# An antibody Fv against a Sphingobacterium DUF4286 family protein

Target sequence: MFLYNVSIIMEDTAHDSLLSWIKGHIQRHEAHDIKLLKMLDTPHEGQTYCLQVLVSNQDEIVKFQQEVLQEIQTLLGAEYAEKAFIFDSTMQYIDQV

Starting Fv: VH: QVQLVQSGAEVKKPGSSVKVSCKASGGTIRNDPVSWVRQAPGQGLEWMGWIIPIYGTSNYAQKFQGRVIITADESSNTAYMELNSLKSEDTAVYYCAKGEPTESGGGFPYFNPLLEIWGQGTMVTVSS VL: DIVLTQTPLSLPVSLGDQASISCRSSQSEVGSNGESRFHWYLQKPGQSPKLLIYKASNRASGVPDRFSGSGSGTDFTLKISRVEAEDLGVYFCSQRRGFFFYTFGAGTKLELK

The two are predicted to dock like this:
Amino acid sequence: MFLYNVSIIMEDTAHDSLLSWIKGHIQRHEAHDIKLLKMLDTPHEGQTYCLQVLVSNQDEIVKFQQEVLQEIQTLLGAEYAEKAFIFDSTMQYIDQV
Amino acid sequence: QVQLVQSGAEVKKPGSSVKVSCKASGGTIRNDPVSWVRQAPGQGLEWMGWIIPIYGTSNYAQKFQGRVIITADESSNTAYMELNSLKSEDTAVYYCAKGEPTESGGGFPYFNPLLEIWGQGTMVTVSS
Amino acid sequence: DIVLTQTPLSLPVSLGDQASISCRSSQSEVGSNGESRFHWYLQKPGQSPKLLIYKASNRASGVPDRFSGSGSGTDFTLKISRVEAEDLGVYFCSQRRGFFFYTFGAGTKLELK
């Protein structure tokens, strides 16, 4: 079981418009069960939001990237290139003792 | 530690093109901006542009708009800078640079805008 | 475009001297969190540039405490309390516009008298 995380960092001037678009995008892709989180206490510039999904394998990550992330990347490159950017990471759940 | 290793020196004629590579090791370039900065002999530093590979898009300084193409190949962990229509004043050392990956606020990676990690530089000489 | 004006362009010193380098920006740039987008780099002969001071006043990792940065708005200063031989080279100020766009000053060469 893996957690796939996409962090989206945005300047304040982009915040309201981009966050509104992201919420609508998540709603259009509700089958992915995407969690939207705001990161708190970040020492870096801008506001950071995370899109997180639970996945079983790499193929599910690729499907999420193609169906959900690709349109976000296109929007950021076209309208937010100087004002927002993405990180992604994949984490594995570890059995508790 | 992340390291940036650039392709070797090149000698070019005016009007030709050059493509310099910048390969990263010890970390991925996928999420981080990779900038290109040049330095003509005896001169200062001049920022040329950047790419964030996960976007697949680049932005350029106005001076280089239309002549520079910055790309990345995630599978080889390599960024590229291509400069076209070379002139003698393009003779310079070309550097790639990026920020160190940083952990903060729960351990997720964040954008680091600083130019902390520099390649060794690639001398491009443009002469008849 | 941001223009950075460094003074002096050449600074001859003796070892042990205090050195001071100024940089003036044509416009102020401050991040959304109020942090400065102004930085200093040192380039030693035959080497790539190295980050020295970030966000106007913070020393980068491994930078000795004899280096200090100060300033705000459009006026910034780098000081070296006691110059050592390893400090010789060219100092560049830099200011970032937005997340990614950089401008550099012309450089100040710190050299022996």

Binder residues are marked HC (heavy chain) or LC (light chain), and numbering is sequential along each chain. All structures and binding outcomes here are computed, not measured in an assay.

The site combines hydrophobic strand residues, target Ile9, Phe85 and Phe87, with acidic loop residues, target Glu11, Glu45 and Glu82. The starting Fv meets the first group mostly with phenylalanines and the second with LC arginines.

## The hydrophobic strands and their surroundings

Trial 1 makes LC Phe99→Glu, and scoring suggests poorer binding. The original ring lies against target Ile9, Met10, Glu11, Lys83 and Phe85. The variant cannot be placed reliably, but glutamate probably sacrifices that packing and adds negative charge to an acidic neighborhood. The starting Fv remains the parent sequence, the best design so far, on which each trial builds.

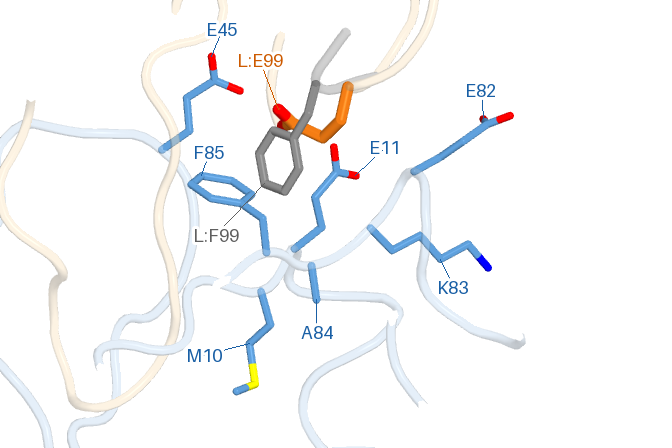
LC Phe99→Glu near target Met10, Glu11 and Phe85, with the old side chain gray, the new one orange and target residues blue. Each close-up shows one of several predicted models, with close polar atoms joined by dashes; some don't hold up in repeat predictions, and the text doesn't count them.

Trial 2 combines HC Asp32→Phe, Tyr55→Lys and Gly105→Gln, which, according to the prediction, make the binder worse at holding the target. None of the original residues has a steady contact and the new pose is uncertain, so contacts do not explain the loss.

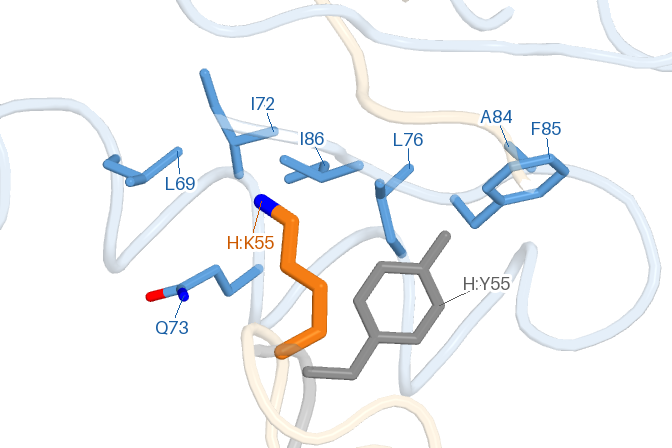
HC Tyr55→Lys near target Leu69, Gln73 and Ile86.

Trial 3, with HC Ile54→Leu, Gly105→Tyr and Pro109→Met, is predicted to be about as effective a binder as the parent sequence, which stays. Of the three, only HC Pro109 has a steady partner beforehand, target Phe87. Whether methionine replaces that contact is unresolved.

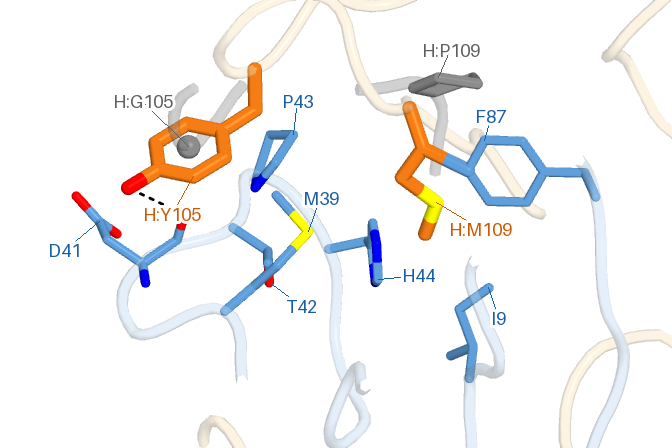
HC Pro109→Met and Gly105→Tyr near target Met39, Pro43 and Phe87.

Trial 4, HC Tyr55→Phe, gives a variant expected to associate with the target more readily. Tyrosine has no stable contact, whereas phenylalanine packs against target Leu69, Gln73 and Ile86. HC Pro109 also gains target Ser89. Removing the hydroxyl plausibly makes the ring easier to bury. This variant becomes the parent sequence.

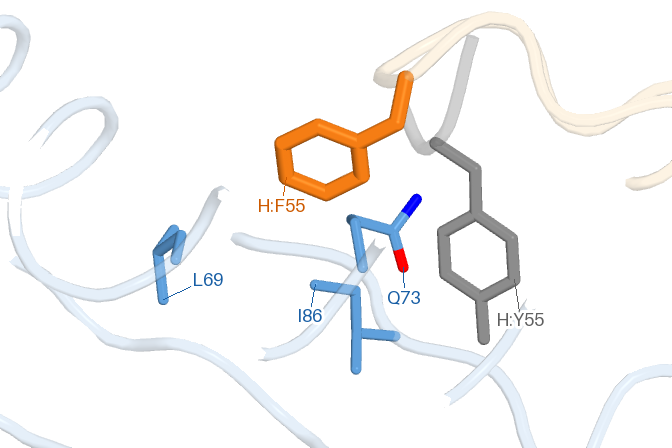
HC Tyr55→Phe beside target Leu69, Gln73 and Ile86.

In trial 5, with HC Phe55→Trp, HC Gly107→Ser and LC Phe101→Trp, the modelled bond with the target is weaker. Beforehand, HC Phe55 holds its new patch, LC Phe101 touches target Glu82, and HC Gly107 has no steady partner. The larger rings may fit poorly, but no dependable pose shows this.

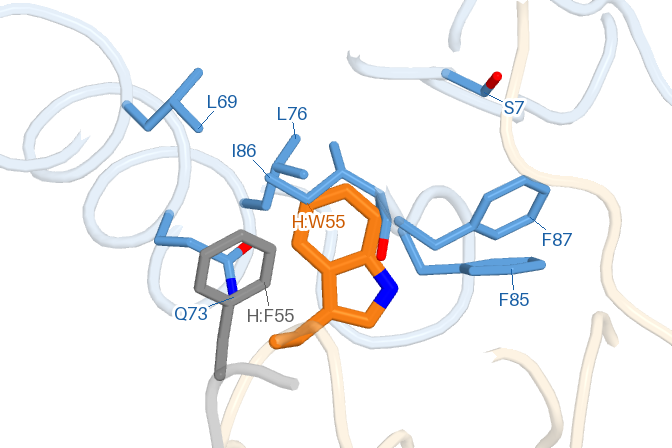
HC Phe55→Trp near target Leu69, Gln73 and Ile86.

Scoring trial 6, HC Arg30→Ser, suggests much poorer binding. In the parent sequence, this arginine forms a salt bridge with target Asp88. Serine is short and neutral, and the variant has no clear placement, so the current pose probably depends on that bridge.

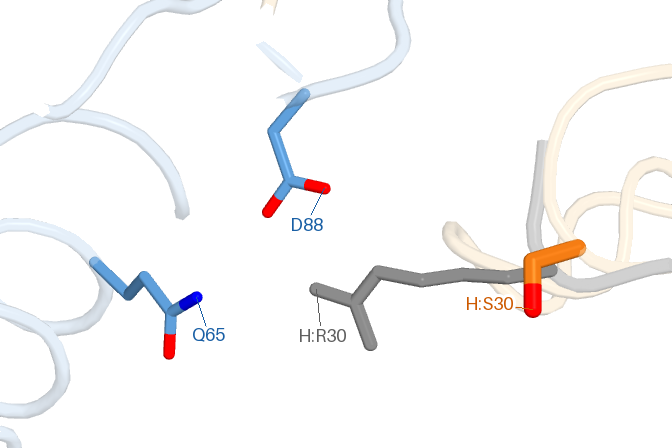
HC Arg30→Ser near target Gln65 and Asp88.

## CDR-H3 and the neighboring loops

Trial 7 brings together HC Tyr110→Asn, LC Arg37→Met and LC Phe101→Asn, predicted to make the binder far worse at holding the target. The original rings contact target Pro43 and His44 (HC Tyr110) and Glu82 (LC Phe101), while LC Arg37 pairs with target Glu11 and Glu45. No reliable pose emerges, and lost charge or lost packing could be responsible.

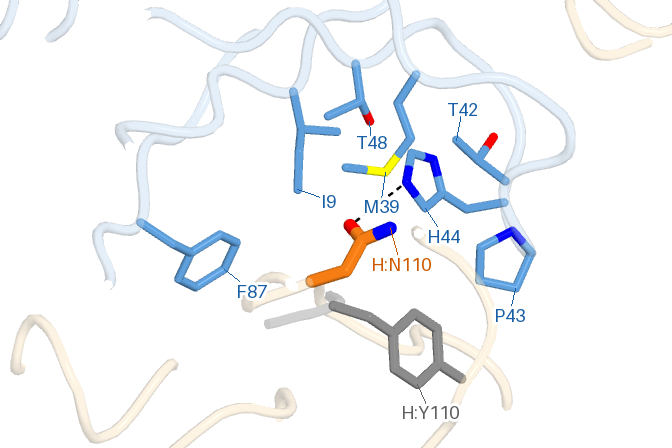
HC Tyr110→Asn near target Pro43 and His44.

Trial 8, HC Phe108→Met, yields a computed binder roughly as effective as the parent sequence. Both side chains rest on target Asn5, Met39 and Met91, suggesting that flexible hydrophobic bulk serves as well as a ring here. The parent sequence is unchanged.

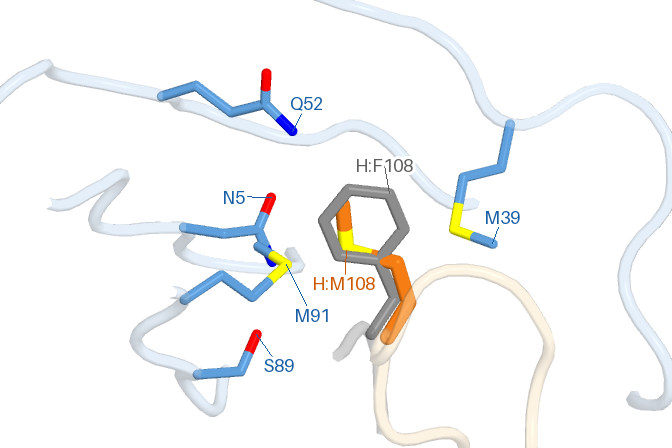
HC Phe108→Met beside target Asn5, Met39 and Met91.

With HC Thr57→Asp, HC Pro109→Tyr and LC Phe100→Lys, the trial 9 variant is expected to associate far less readily. Beforehand, HC Thr57 hydrogen-bonds to target Gln73, HC Pro109 meets target Phe87 and Ser89, and LC Phe100 covers target Glu82 and Phe85. Burying new charges or replacing the rigid proline may be costly, though the variant's pose is unsettled.

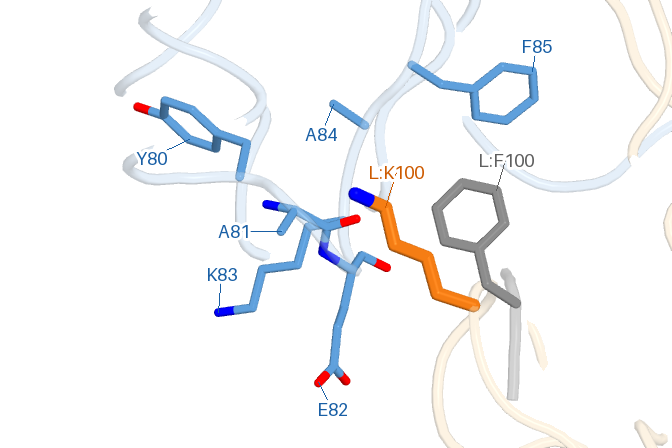
LC Phe100→Lys near target Glu82 and Phe85.

In trial 10, with HC Phe108→Met, HC Tyr110→Ala and LC Ser36→Asn, the predicted bond is much stronger, and all three carry forward. The pose shifts. HC Met108 keeps target Met39 but exchanges Asn5 and Met91 for Ile9, Thr42, His44 and Phe87. HC Ala110 keeps target Pro43 and releases His44, while LC position 36 has no steady contact either way.

Elsewhere, HC Trp50 and Thr57 gain target Phe85, and the threonine hydrogen-bonds to the backbone of target Ile86. HC Arg30 loses target Asp88, and HC Asn31 loses target Phe87 and Asp88. Since methionine alone changes little, the smaller alanine may make room for it, but the separate contributions are unknown.

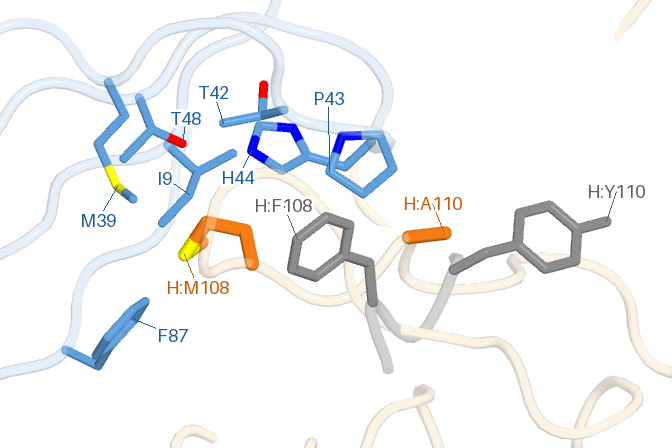
HC Phe108→Met and Tyr110→Ala among target Ile9, Met39, Pro43, His44 and Phe87.

Scoring trial 11, HC Arg30→Ser, HC Thr57→Val and LC Asn58→Asp, suggests better binding, and this becomes the parent sequence. HC Val57 gives up the hydrogen bond to target Ile86 but stays on Phe85, which may prefer a nonpolar neighbor. The other two positions lack steady contacts before and after. The serine that hurts in trial 6 is probably tolerated now because the salt bridge is already gone.

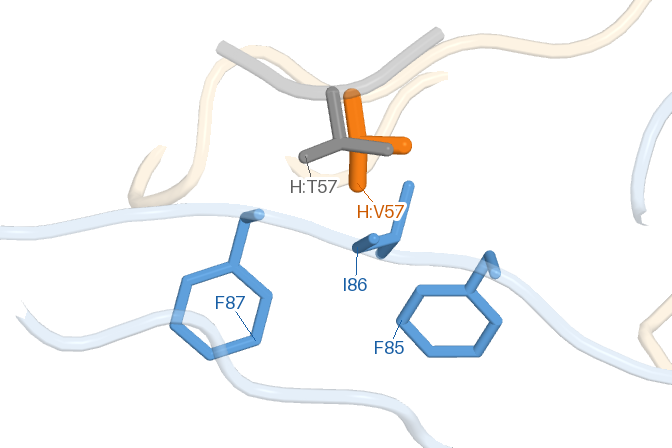
HC Thr57→Val beside target Phe85, Ile86 and Phe87.

## CDR-L3 and the acidic loops

Trial 12 makes HC Met108→Phe, LC Arg97→Ser and LC Phe101→Lys. According to the prediction, the binder becomes far worse at holding the target. The mutations replace the well-surrounded methionine, the arginine paired with target Glu82, and the ring against target Ala81 and Glu82. With three changes and no trustworthy pose, the blame cannot be divided.

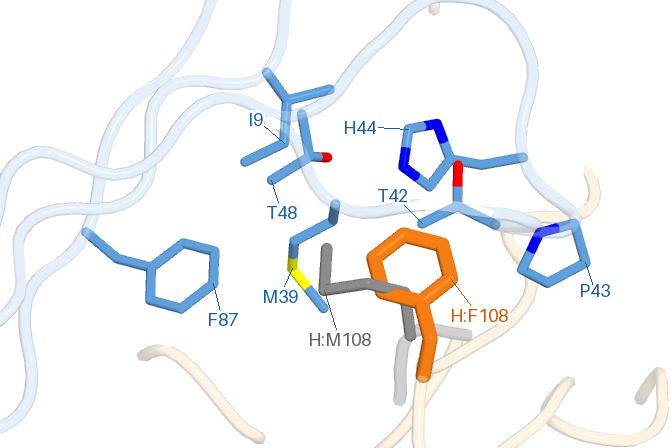
HC Met108→Phe near target Ile9, Met39, His44 and Phe87.

Trial 13, with LC Ser32→Phe, Arg96→Trp and Phe99→Tyr, is modelled as a much weaker binder. In the parent sequence, LC Ser32 hydrogen-bonds to target Asp12, LC Arg96 pairs with target Glu45, and LC Phe99 nestles between target residues 9–11 and 83–85. The new arrangement is uncertain, but it presumably loses both polar links and may bury a hydroxyl.

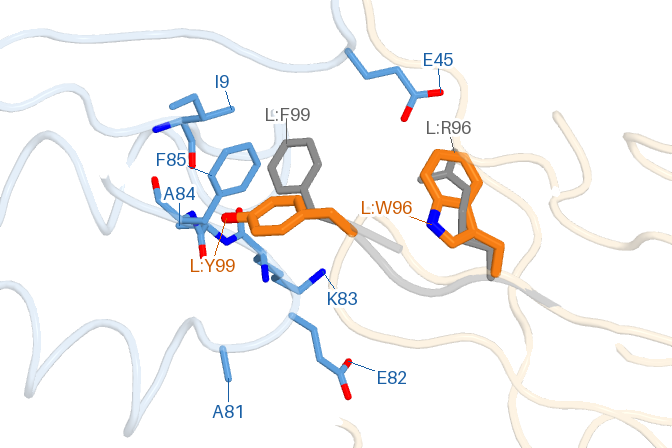
LC Phe99→Tyr and Arg96→Trp near target Ile9, Glu45 and Phe85.

The trial 14 variant, LC Gly98→Ala, is expected to associate less readily. Glycine only grazes target Glu11 and Glu82, whereas alanine packs against Glu11. That contact does not explain the loss. The loop may need glycine's small size or backbone freedom.

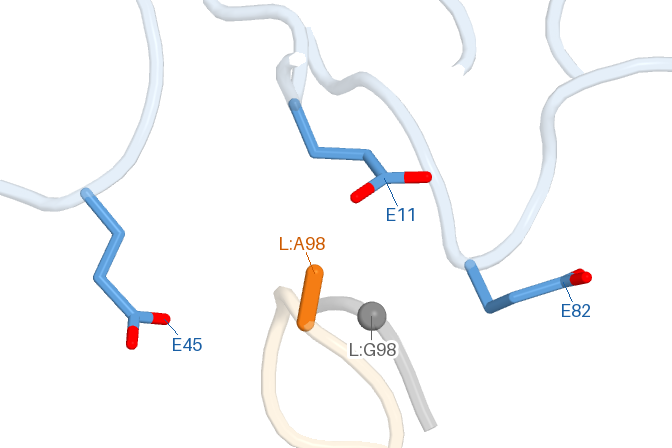
LC Gly98→Ala near target Glu11, Glu45 and Glu82.

In trial 15, with HC Ser104→Tyr, HC Gly105→Tyr and LC Gly98→Trp, the computed bond is much weaker. All three original residues merely brush the target. LC Trp98 now contacts target Ile9, Met10, Glu11, Lys83 and Phe85 and hydrogen-bonds to the Glu82 backbone. HC Tyr105 meets target Pro43, while HC Tyr104 finds no steady partner.

The pose also moves. HC Ile52 and Val57 gain target Phe87 and LC Phe101 gains Phe85, but HC Ile52 and Phe111 lose target Phe85, and HC Met108 loses Thr42. The added bulk seems to disrupt a better fit.

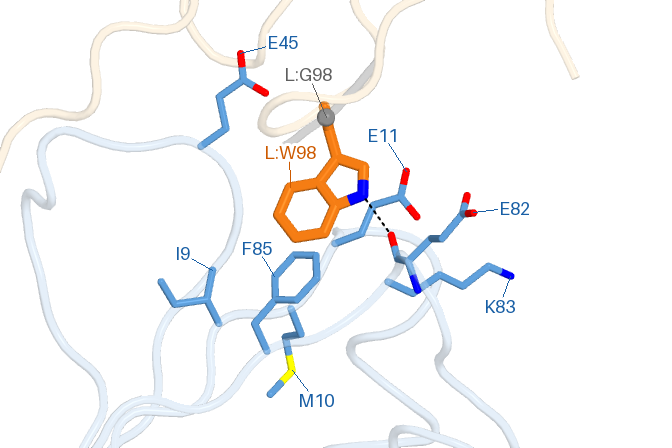
LC Gly98→Trp among target Ile9, Glu11, Glu82 and Phe85.

Scoring trial 16, HC Phe55→Tyr, HC Ala110→Pro and LC Phe101→Lys, suggests much poorer binding. Their original partners are, respectively, target Phe87, Pro43, and Ala81 with Glu82. The variant cannot be positioned with confidence, and the restored hydroxyl, stiffer backbone or missing ring could each contribute.

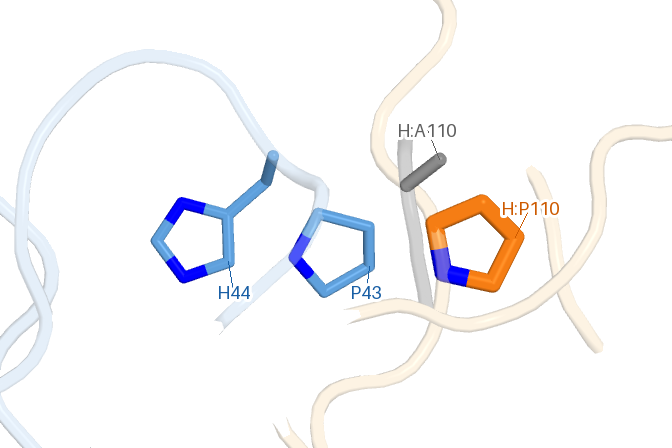
HC Ala110→Pro beside target Pro43 and His44.

## The whole interface

The best design comes from trial 11, with a confidently modelled interface and far better predicted binding than the start. It carries HC Arg30→Ser, Tyr55→Phe, Thr57→Val, Phe108→Met and Tyr110→Ala, plus LC Ser36→Asn and Asn58→Asp.

Final Fv: VH: QVQLVQSGAEVKKPGSSVKVSCKASGGTISNDPVSWVRQAPGQGLEWMGWIIPIFGVSNYAQKFQGRVIITADESSNTAYMELNSLKSEDTAVYYCAKGEPTESGGGMPAFNPLLEIWGQGTMVTVSS VL: DIVLTQTPLSLPVSLGDQASISCRSSQSEVGSNGENRFHWYLQKPGQSPKLLIYKASDRASGVPDRFSGSGSGTDFTLKISRVEAEDLGVYFCSQRRGFFFYTFGAGTKLELK

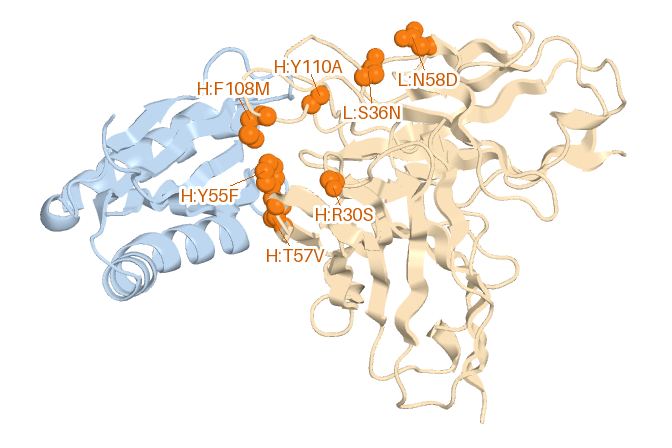
The final complex, with the target pale blue, the binder pale orange and side chains that differ from the start as orange spheres.

The predictions favor nonpolar cover for the target's strands. HC Trp50, Ile52, Val57 and Phe111 gather on target Phe85, HC Phe55 meets target Phe87, and LC Phe99 reaches from target Ile9 to Phe85. Around target Pro43 and His44, flexible HC Met108 with small HC Ala110 is the favored combination.

At the acidic edge, the predictions favor keeping LC Arg37, Arg96 and Arg97 opposite target Glu11, Glu45 and Glu82, polar LC Ser32 at target Asp12, and aromatic LC Phe101 at target Ala81 and Glu82, although this evidence comes from combined mutations. They disfavor an acid at LC position 99, enlarging LC Gly98, and removing a salt bridge while the pose still uses it.